Student: The target is a spore coat protein F-like sequence from Heliophilum fasciatum: MMLTLAPHETLELHELLRSEVLTAKKLKATIPMIQDPDLKTATTNCLNARMRKINDIQQFCQSTGMLQ

The starting antibody Fv, numbered sequentially along each chain, is: VH: QVQLVQSGAEVKKPGESLKISCKGSGYTFTSYWIGWVRQKPGKGLEWVGIIHPGDGDTRYSPSFQGLVTFSADKSSSTAYLQWSSLQASDTAIYYCARDKQLLLSRRFDVWGQGTTVTVSS VL: QSVLTQPPSASGTPGQRVTISCSGGSSYMRLRNVNWYQQLPATAPKLLIYNNNKRPSGVSDRFSGSKSGTSASLAISGLQSVDEADYFCAAWDVLDDIWLFGGGTKLTVL

Here is the predicted structure of the unmutated complex.
Amino acid sequence: MMLTLAPHETLELHELLRSEVLTAKKLKATIPMIQDPDLKTATTNCLNARMRKINDIQQFCQSTGMLQ
Amino acid sequence: QVQLVQSGAEVKKPGESLKISCKGSGYTFTSYWIGWVRQKPGKGLEWVGIIHPGDGDTRYSPSFQGLVTFSADKSSSTAYLQWSSLQASDTAIYYCARDKQLLLSRRFDVWGQGTTVTVSS
Amino acid sequence: QSVLTQPPSASGTPGQRVTISCSGGSSYMRLRNVNWYQQLPATAPKLLIYNNNKRPSGVSDRFSGSKSGTSASLAISGLQSVDEADYFCAAWDVLDDIWLFGGGTKLTVL
């Protein structure tokens, strides 16, 4: 567990997190438009995996005190 | 000390307009979202929406979209909730609360005392 | 917003440990950062737990939060008559940009 981050690293993590949330929002908006059931399932699984990654980044930030 | 102080109780008739206030003190008012939460008599908490006084950004609950308007005055550190035409179903206590956000982590950490709005004939 | 489901009531006797559940009606992702609010009779709500299990300064360690899967739980140990209140879970939905509130649980201390 990393307890301290340089200012550059903190900014990069914030930008990464915002980018991941944007991607997740795009995936969620796309899923209702998908007609192929296999593709719809795969895209839904991608969204869920993206959300797990977002949560892991946020939990890491919380462990360093960034989200106090 | 961080505080949110709301305007006093209101008794109104259907069709009248109303603007209630929430004044923040003890913190940088423009750096935090302000949320509005409704509680009808004997019922639970319902999110009305949020406003960021710093840039005027707003998010309305789908249930309240088009029914209320949020605004804020940076110079007086005051947020406002406004109806153009009240209905009897608007009778409730309205709380403001500071929505503390850091990335995806959010919470209402400070609450106003509530403004009771009564709308009846 | 009643997409978070709580039991409408709970009860216990002084000294007991009670738990109040909160479950999402849709995706467990909406409950990843669950907050709990205490509303004492005729008062404004007060933040009790944030980020699933963290206590603000001034909140007794008799209150604890946990989360497993799509469900979150508030636990109150050493129950006291002053704990008689309404308890609400809440979470921000990061995909839809809305706050979700549970329907509330009325805790009675017998």

Where does it sit?

Tutor: Every structure and outcome here comes from computation, not measurement. The site is a helical surface and the target's tail. Heavy-chain CDR-H3 leucines cover target L17, V21 and L67, while light-chain loops reach target M51, K25 and K28.

Student: Light-chain N33, in CDR-L1, grazes target Q58 and Q62. Is the N33Q candidate better, worse or the same?

Tutor: About the same, by prediction. The longer amide still only grazes both, and heavy-chain R107 loses its hydrogen bond to the target's Q68 backbone. The start remains the baseline.

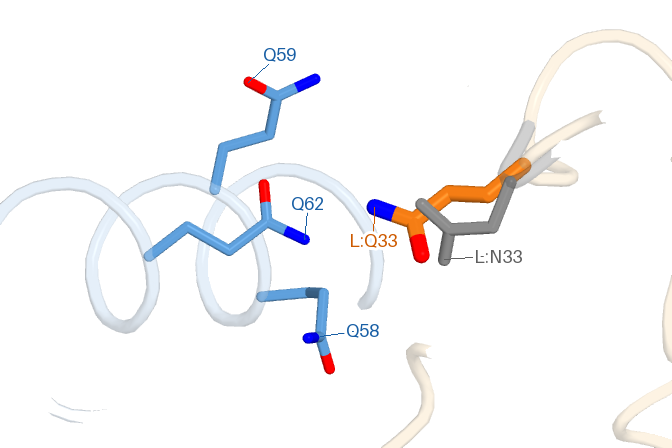
Light-chain N33Q near target Q58 and Q62, with the old side chain gray, the new one orange and target residues blue. Dashes in these pictures mark polar contacts in a single prediction; the discussion ignores those that don't recur across predictions.

Student: Light-chain M29 rests on target M51, and light-chain D97, in CDR-L3, forms a salt bridge with target K25. What happens with M29L plus D97Q?

Tutor: Predicted binding decreases sharply, and no reliable pose emerges. Losing the charge opposite K25 could explain it, but so could the branched leucine.

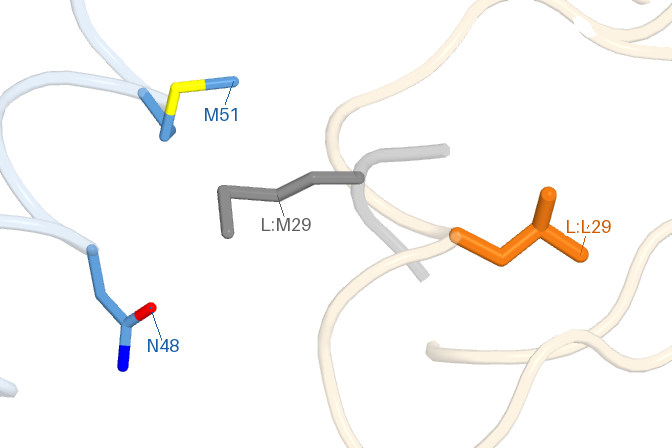
Light-chain M29L near target N48 and M51.

Student: Light-chain L95 lies against target A24, K28 and M51. Any benefit from L95D with light-chain M29L and D97E?

Tutor: None. The model sees a large liability and cannot place the antibody confidently. Aspartate probably suits L95's greasy surroundings poorly, though M29L appears in both setbacks.

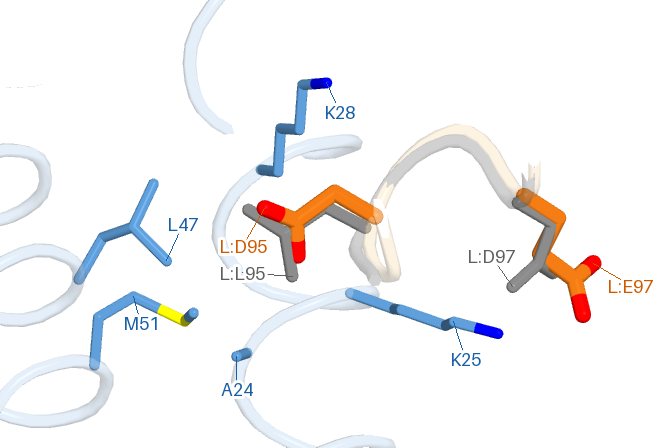
Light-chain L95D and D97E, laid onto the earlier pose, near target A24, K25, K28 and M51.

Student: Heavy-chain H52 in CDR-H2 and Q101 in CDR-H3 make no steady contact, while heavy-chain R107 bonds to the target's Q68 backbone. Do H52D, Q101K and R107W enhance binding?

Tutor: Yes, predicted binding is enhanced, and this becomes the baseline. None of the new residues steadily touches the target, but the pose shifts. Heavy-chain L103 trades target H14 and L67 for R18 and V21, heavy-chain L102 leaves target M66, and heavy-chain L104 gains a backbone-to-backbone hydrogen bond with target Q68. The benefit seems indirect, and no single mutation can be credited.

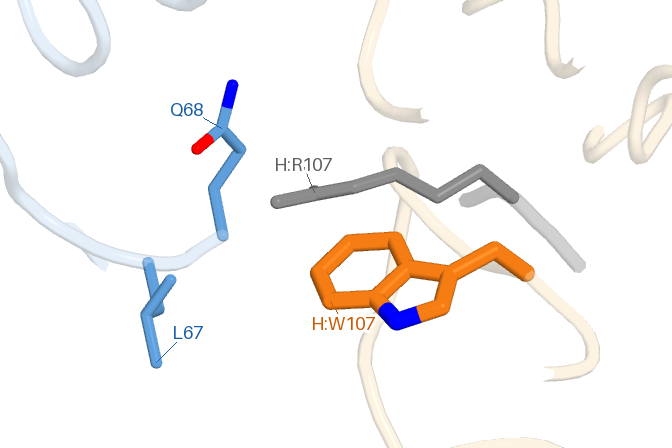
Heavy-chain R107W near target L67 and Q68.

Student: Heavy-chain S105 brushes target Q68, and light-chain D96 pairs with target K28. What is the net effect of S105T and D96G, with L95I at the light-chain leucine beside target M51?

Tutor: A large predicted loss, with no dependable pose. Glycine removes a charge partner and may loosen the loop, while threonine and isoleucine branch close to the backbone. Any could contribute.

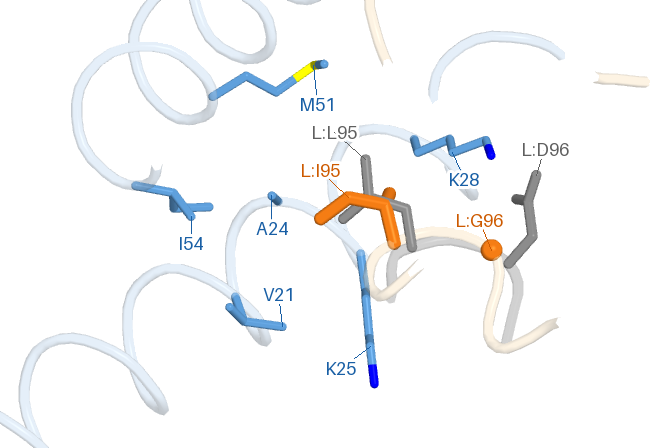
Light-chain L95I and D96G near target A24, K25, K28 and M51.

Student: Heavy-chain L104 contacts target L17, Q58 and Q68. Light-chain Y28 lies on target K28 and M51, and light-chain D97 still pairs with target K25. Up, down or flat after L104P, Y28L and D97P?

Tutor: Far down in the prediction, and the placement is uncertain. Proline lacks a backbone NH and restricts loop shape, so it may disrupt the pairing with Q68. D97P also removes a salt bridge.

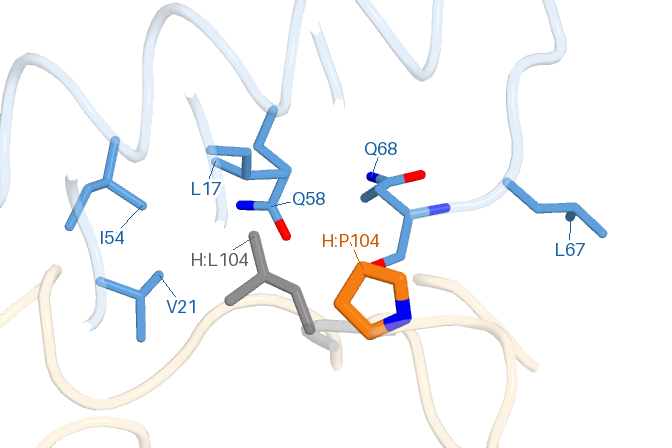
Heavy-chain L104P, laid onto the earlier pose, near target L17, Q58 and Q68.

Student: Light-chain V94 touches target V21. How does V94K alone compare with the baseline?

Tutor: Far worse, as modelled, with no convincing pose. A small hydrophobic contact gives way to a long, charged side chain near the target's own lysines, which probably costs both fit and electrostatics.

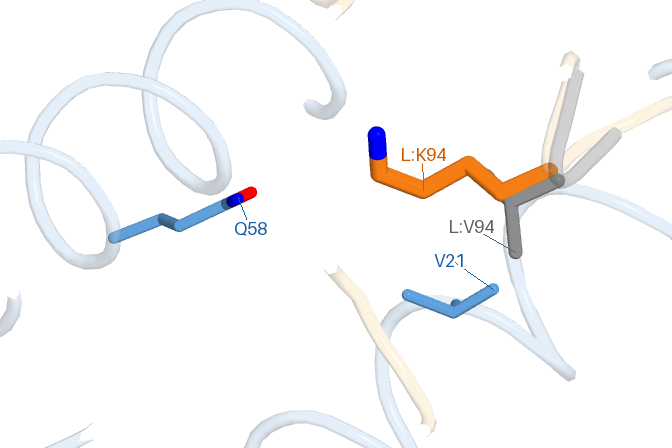
Light-chain V94K near target V21 and Q58.

Student: Light-chain Y28 and L95 both touch target K28 and M51. Suppose I introduce Y28R and L95F?

Tutor: Expected binding decreases steeply, and the complex has no trustworthy arrangement. Phenylalanine may be too bulky for the spot by target A24, but this pair cannot separate the two mutations.

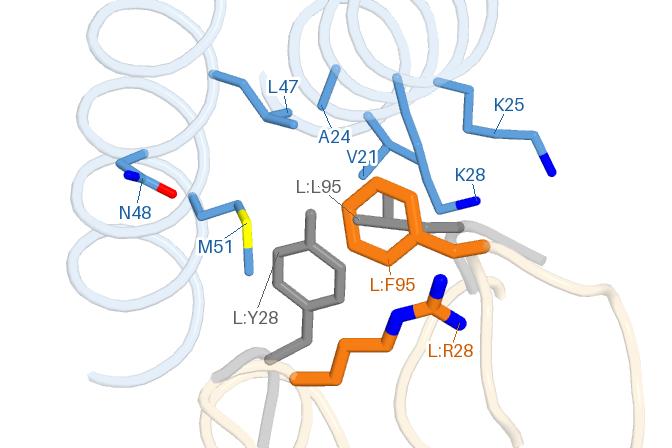
Light-chain L95F and Y28R near target A24, K28, L47 and M51.

Student: Heavy-chain L102 touches target Q68. Heavy-chain L103 covers target L17, R18 and V21, and bonds to Q68 through its backbone. Any benefit from L102S and L103I?

Tutor: No, a serious predicted liability. Serine makes no steady contact, and isoleucine trades V21 for target H14 as the pose shifts. Both heavy-chain 103 and 104 lose their backbone bonds to Q68, and light-chain Y28 leaves target K28. The leucines' shapes probably help seat this loop.

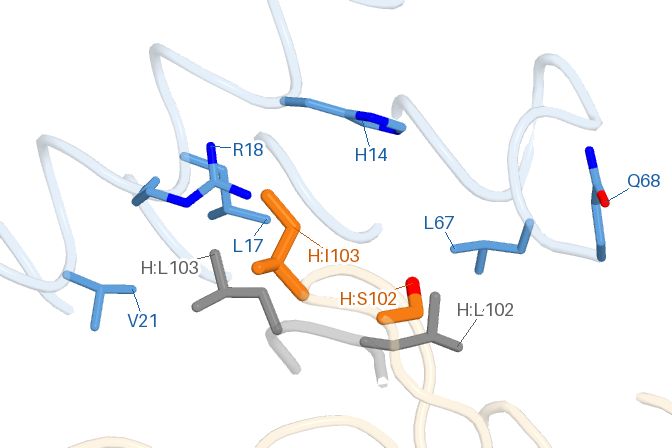
Heavy-chain L102S and L103I near target H14, L17, R18, V21 and Q68.

Student: Take heavy-chain L103, over target L17 and V21, and light-chain Y28 and L95, against target M51. Is binding enhanced by L103Q, Y28Q and L95I?

Tutor: No, it is predicted to be greatly diminished, without a credible pose. Two glutamines replace nonpolar packing surfaces, and L95I again accompanies a loss, though never in isolation.

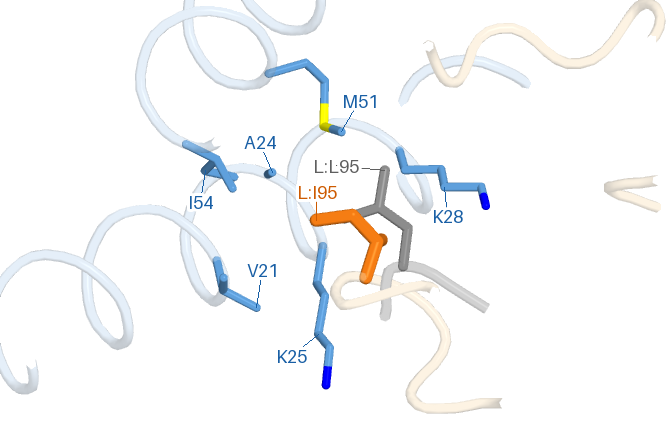
Light-chain L95I near target A24, K28 and M51.

Student: In light-chain CDR-L1, R30 skims target N55 and Q58, and R32 now has no steady contact. What is the net effect of R30L and R32Y?

Tutor: A computed net gain, and both join the baseline. L30 settles against target M51, R52 and N55, while Y32 makes no steady contact. The added packing is a plausible cause, as is shedding two positive charges near a basic surface.

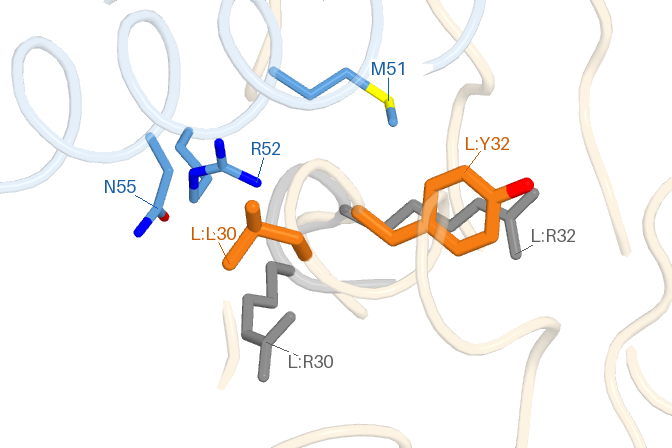
Light-chain R30L and R32Y near target M51, R52 and N55.

Student: Light-chain N33 now hydrogen-bonds to target Q58. Up, down or flat for N33Q on this baseline?

Tutor: Up, the model says, so it is carried forward. Q33 bonds to target Q62 instead, and light-chain Y28 gains target L47, although heavy-chain L104 stops packing against target Q68. The same mutation was neutral earlier, so its extra reach apparently helps only in the altered setting.

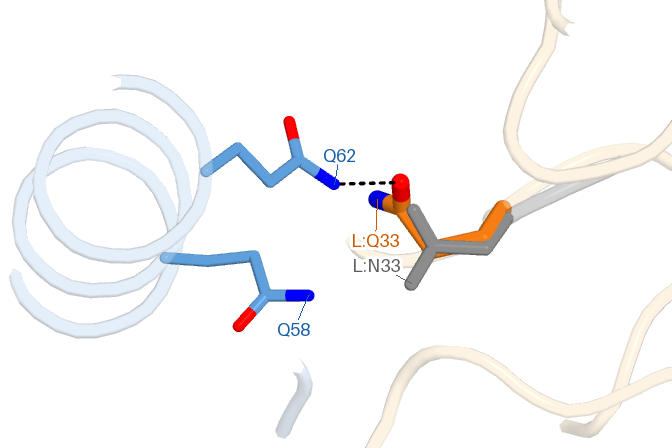
Light-chain N33Q near target Q58 and Q62.

Student: Heavy-chain L102 lies on target L67 and Q68, light-chain L30 on target M51, R52 and N55, and light-chain D96 pairs with target K28. Are L102Y, L30F and D96I together better, worse or the same?

Tutor: Much worse, by prediction. Y102 contacts target H14 and L67 and bonds to the M66 backbone, but F30 keeps only N55 and I96 forfeits the salt bridge. Heavy-chain L104 and S105 also lose hydrogen bonds to target Q68 and Q58, respectively. Those losses seem to outweigh the new contacts.

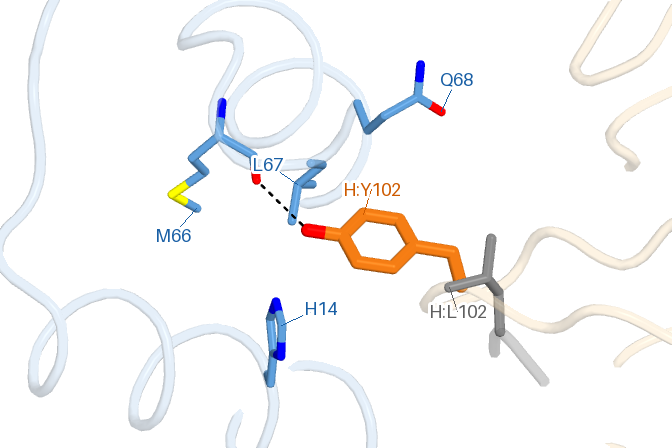
Heavy-chain L102Y near target H14, M66, L67 and Q68.

Student: Light-chain Y28 covers target K28, L47 and M51. What happens with Y28R alone?

Tutor: Predicted binding stays about level, and the baseline keeps tyrosine. Arginine puts like charge near K28, while light-chain L95 exchanges its packing on K28 for a backbone hydrogen bond, perhaps compensating. That points to L95F in the earlier pair, although the baseline differed.

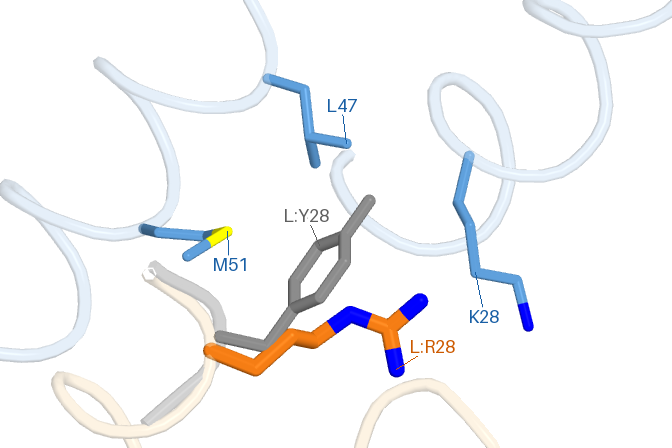
Light-chain Y28R near target K28, L47 and M51.

Student: Heavy-chain L104 packs against target L17 and Q58 and pairs with Q68's backbone. Light-chain Y28 and L30 share target M51. Any benefit from L104Y, Y28W and L30D?

Tutor: None; it is a major predicted liability. Y104 adds hydrogen bonds and reaches target V21 and I54, and D30 forms a salt bridge with target R52. Yet neither W28 nor D30 covers M51, heavy-chain 104 and 105 lose their Q68 backbone bonds, and the bonds from heavy-chain S105 to target Q58 and light-chain Q33 to target Q62 disappear. The new interactions apparently cannot replace that network.

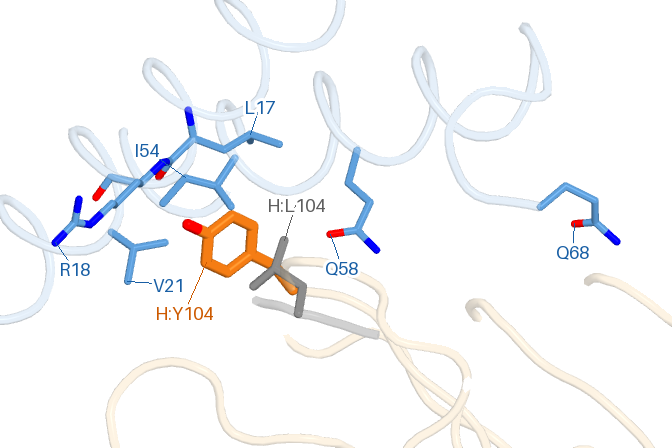
Heavy-chain L104Y near target L17, R18, V21, I54, Q58 and Q68.

Student: Which design is best overall?

Tutor: The one with heavy-chain H52D, Q101K and R107W and light-chain R30L, R32Y and N33Q. Its modelled interface is confident, and it is predicted to bind far better than the start: VH: QVQLVQSGAEVKKPGESLKISCKGSGYTFTSYWIGWVRQKPGKGLEWVGIIDPGDGDTRYSPSFQGLVTFSADKSSSTAYLQWSSLQASDTAIYYCARDKKLLLSRWFDVWGQGTTVTVSS VL: QSVLTQPPSASGTPGQRVTISCSGGSSYMLLYQVNWYQQLPATAPKLLIYNNNKRPSGVSDRFSGSKSGTSASLAISGLQSVDEADYFCAAWDVLDDIWLFGGGTKLTVL

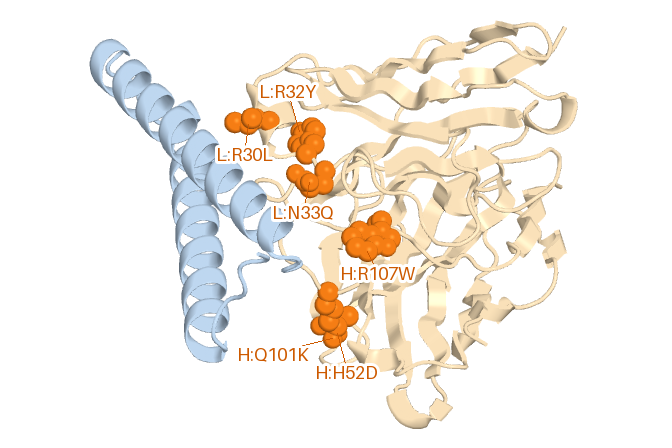
The whole final complex, with the target pale blue, the binder pale orange and side chains changed from the start as orange spheres.

Student: What does this target want from a binder?

Tutor: The predictions favor leucines at heavy-chain 102 to 104, covering target L17, V21 and L67, with the backbones of heavy-chain 104 and 105 bonded to target Q68. They favor leucines at light-chain 30, 31 and 95 around target M51, and a small hydrophobe at light-chain 94 against target V21. Polar partners complete the interface: light-chain D96 and D97 for target K28 and K25, heavy-chain S105 for target Q58, and light-chain Q33 for target Q62. Light-chain 28 tolerates tyrosine or arginine.

The clearest thing to avoid is lysine at light-chain 94. The predictions also disfavor candidates that remove the aspartates, put prolines in these loops, or swap the contact leucines for polar, aromatic or differently branched residues, though those mutations appear only in combinations.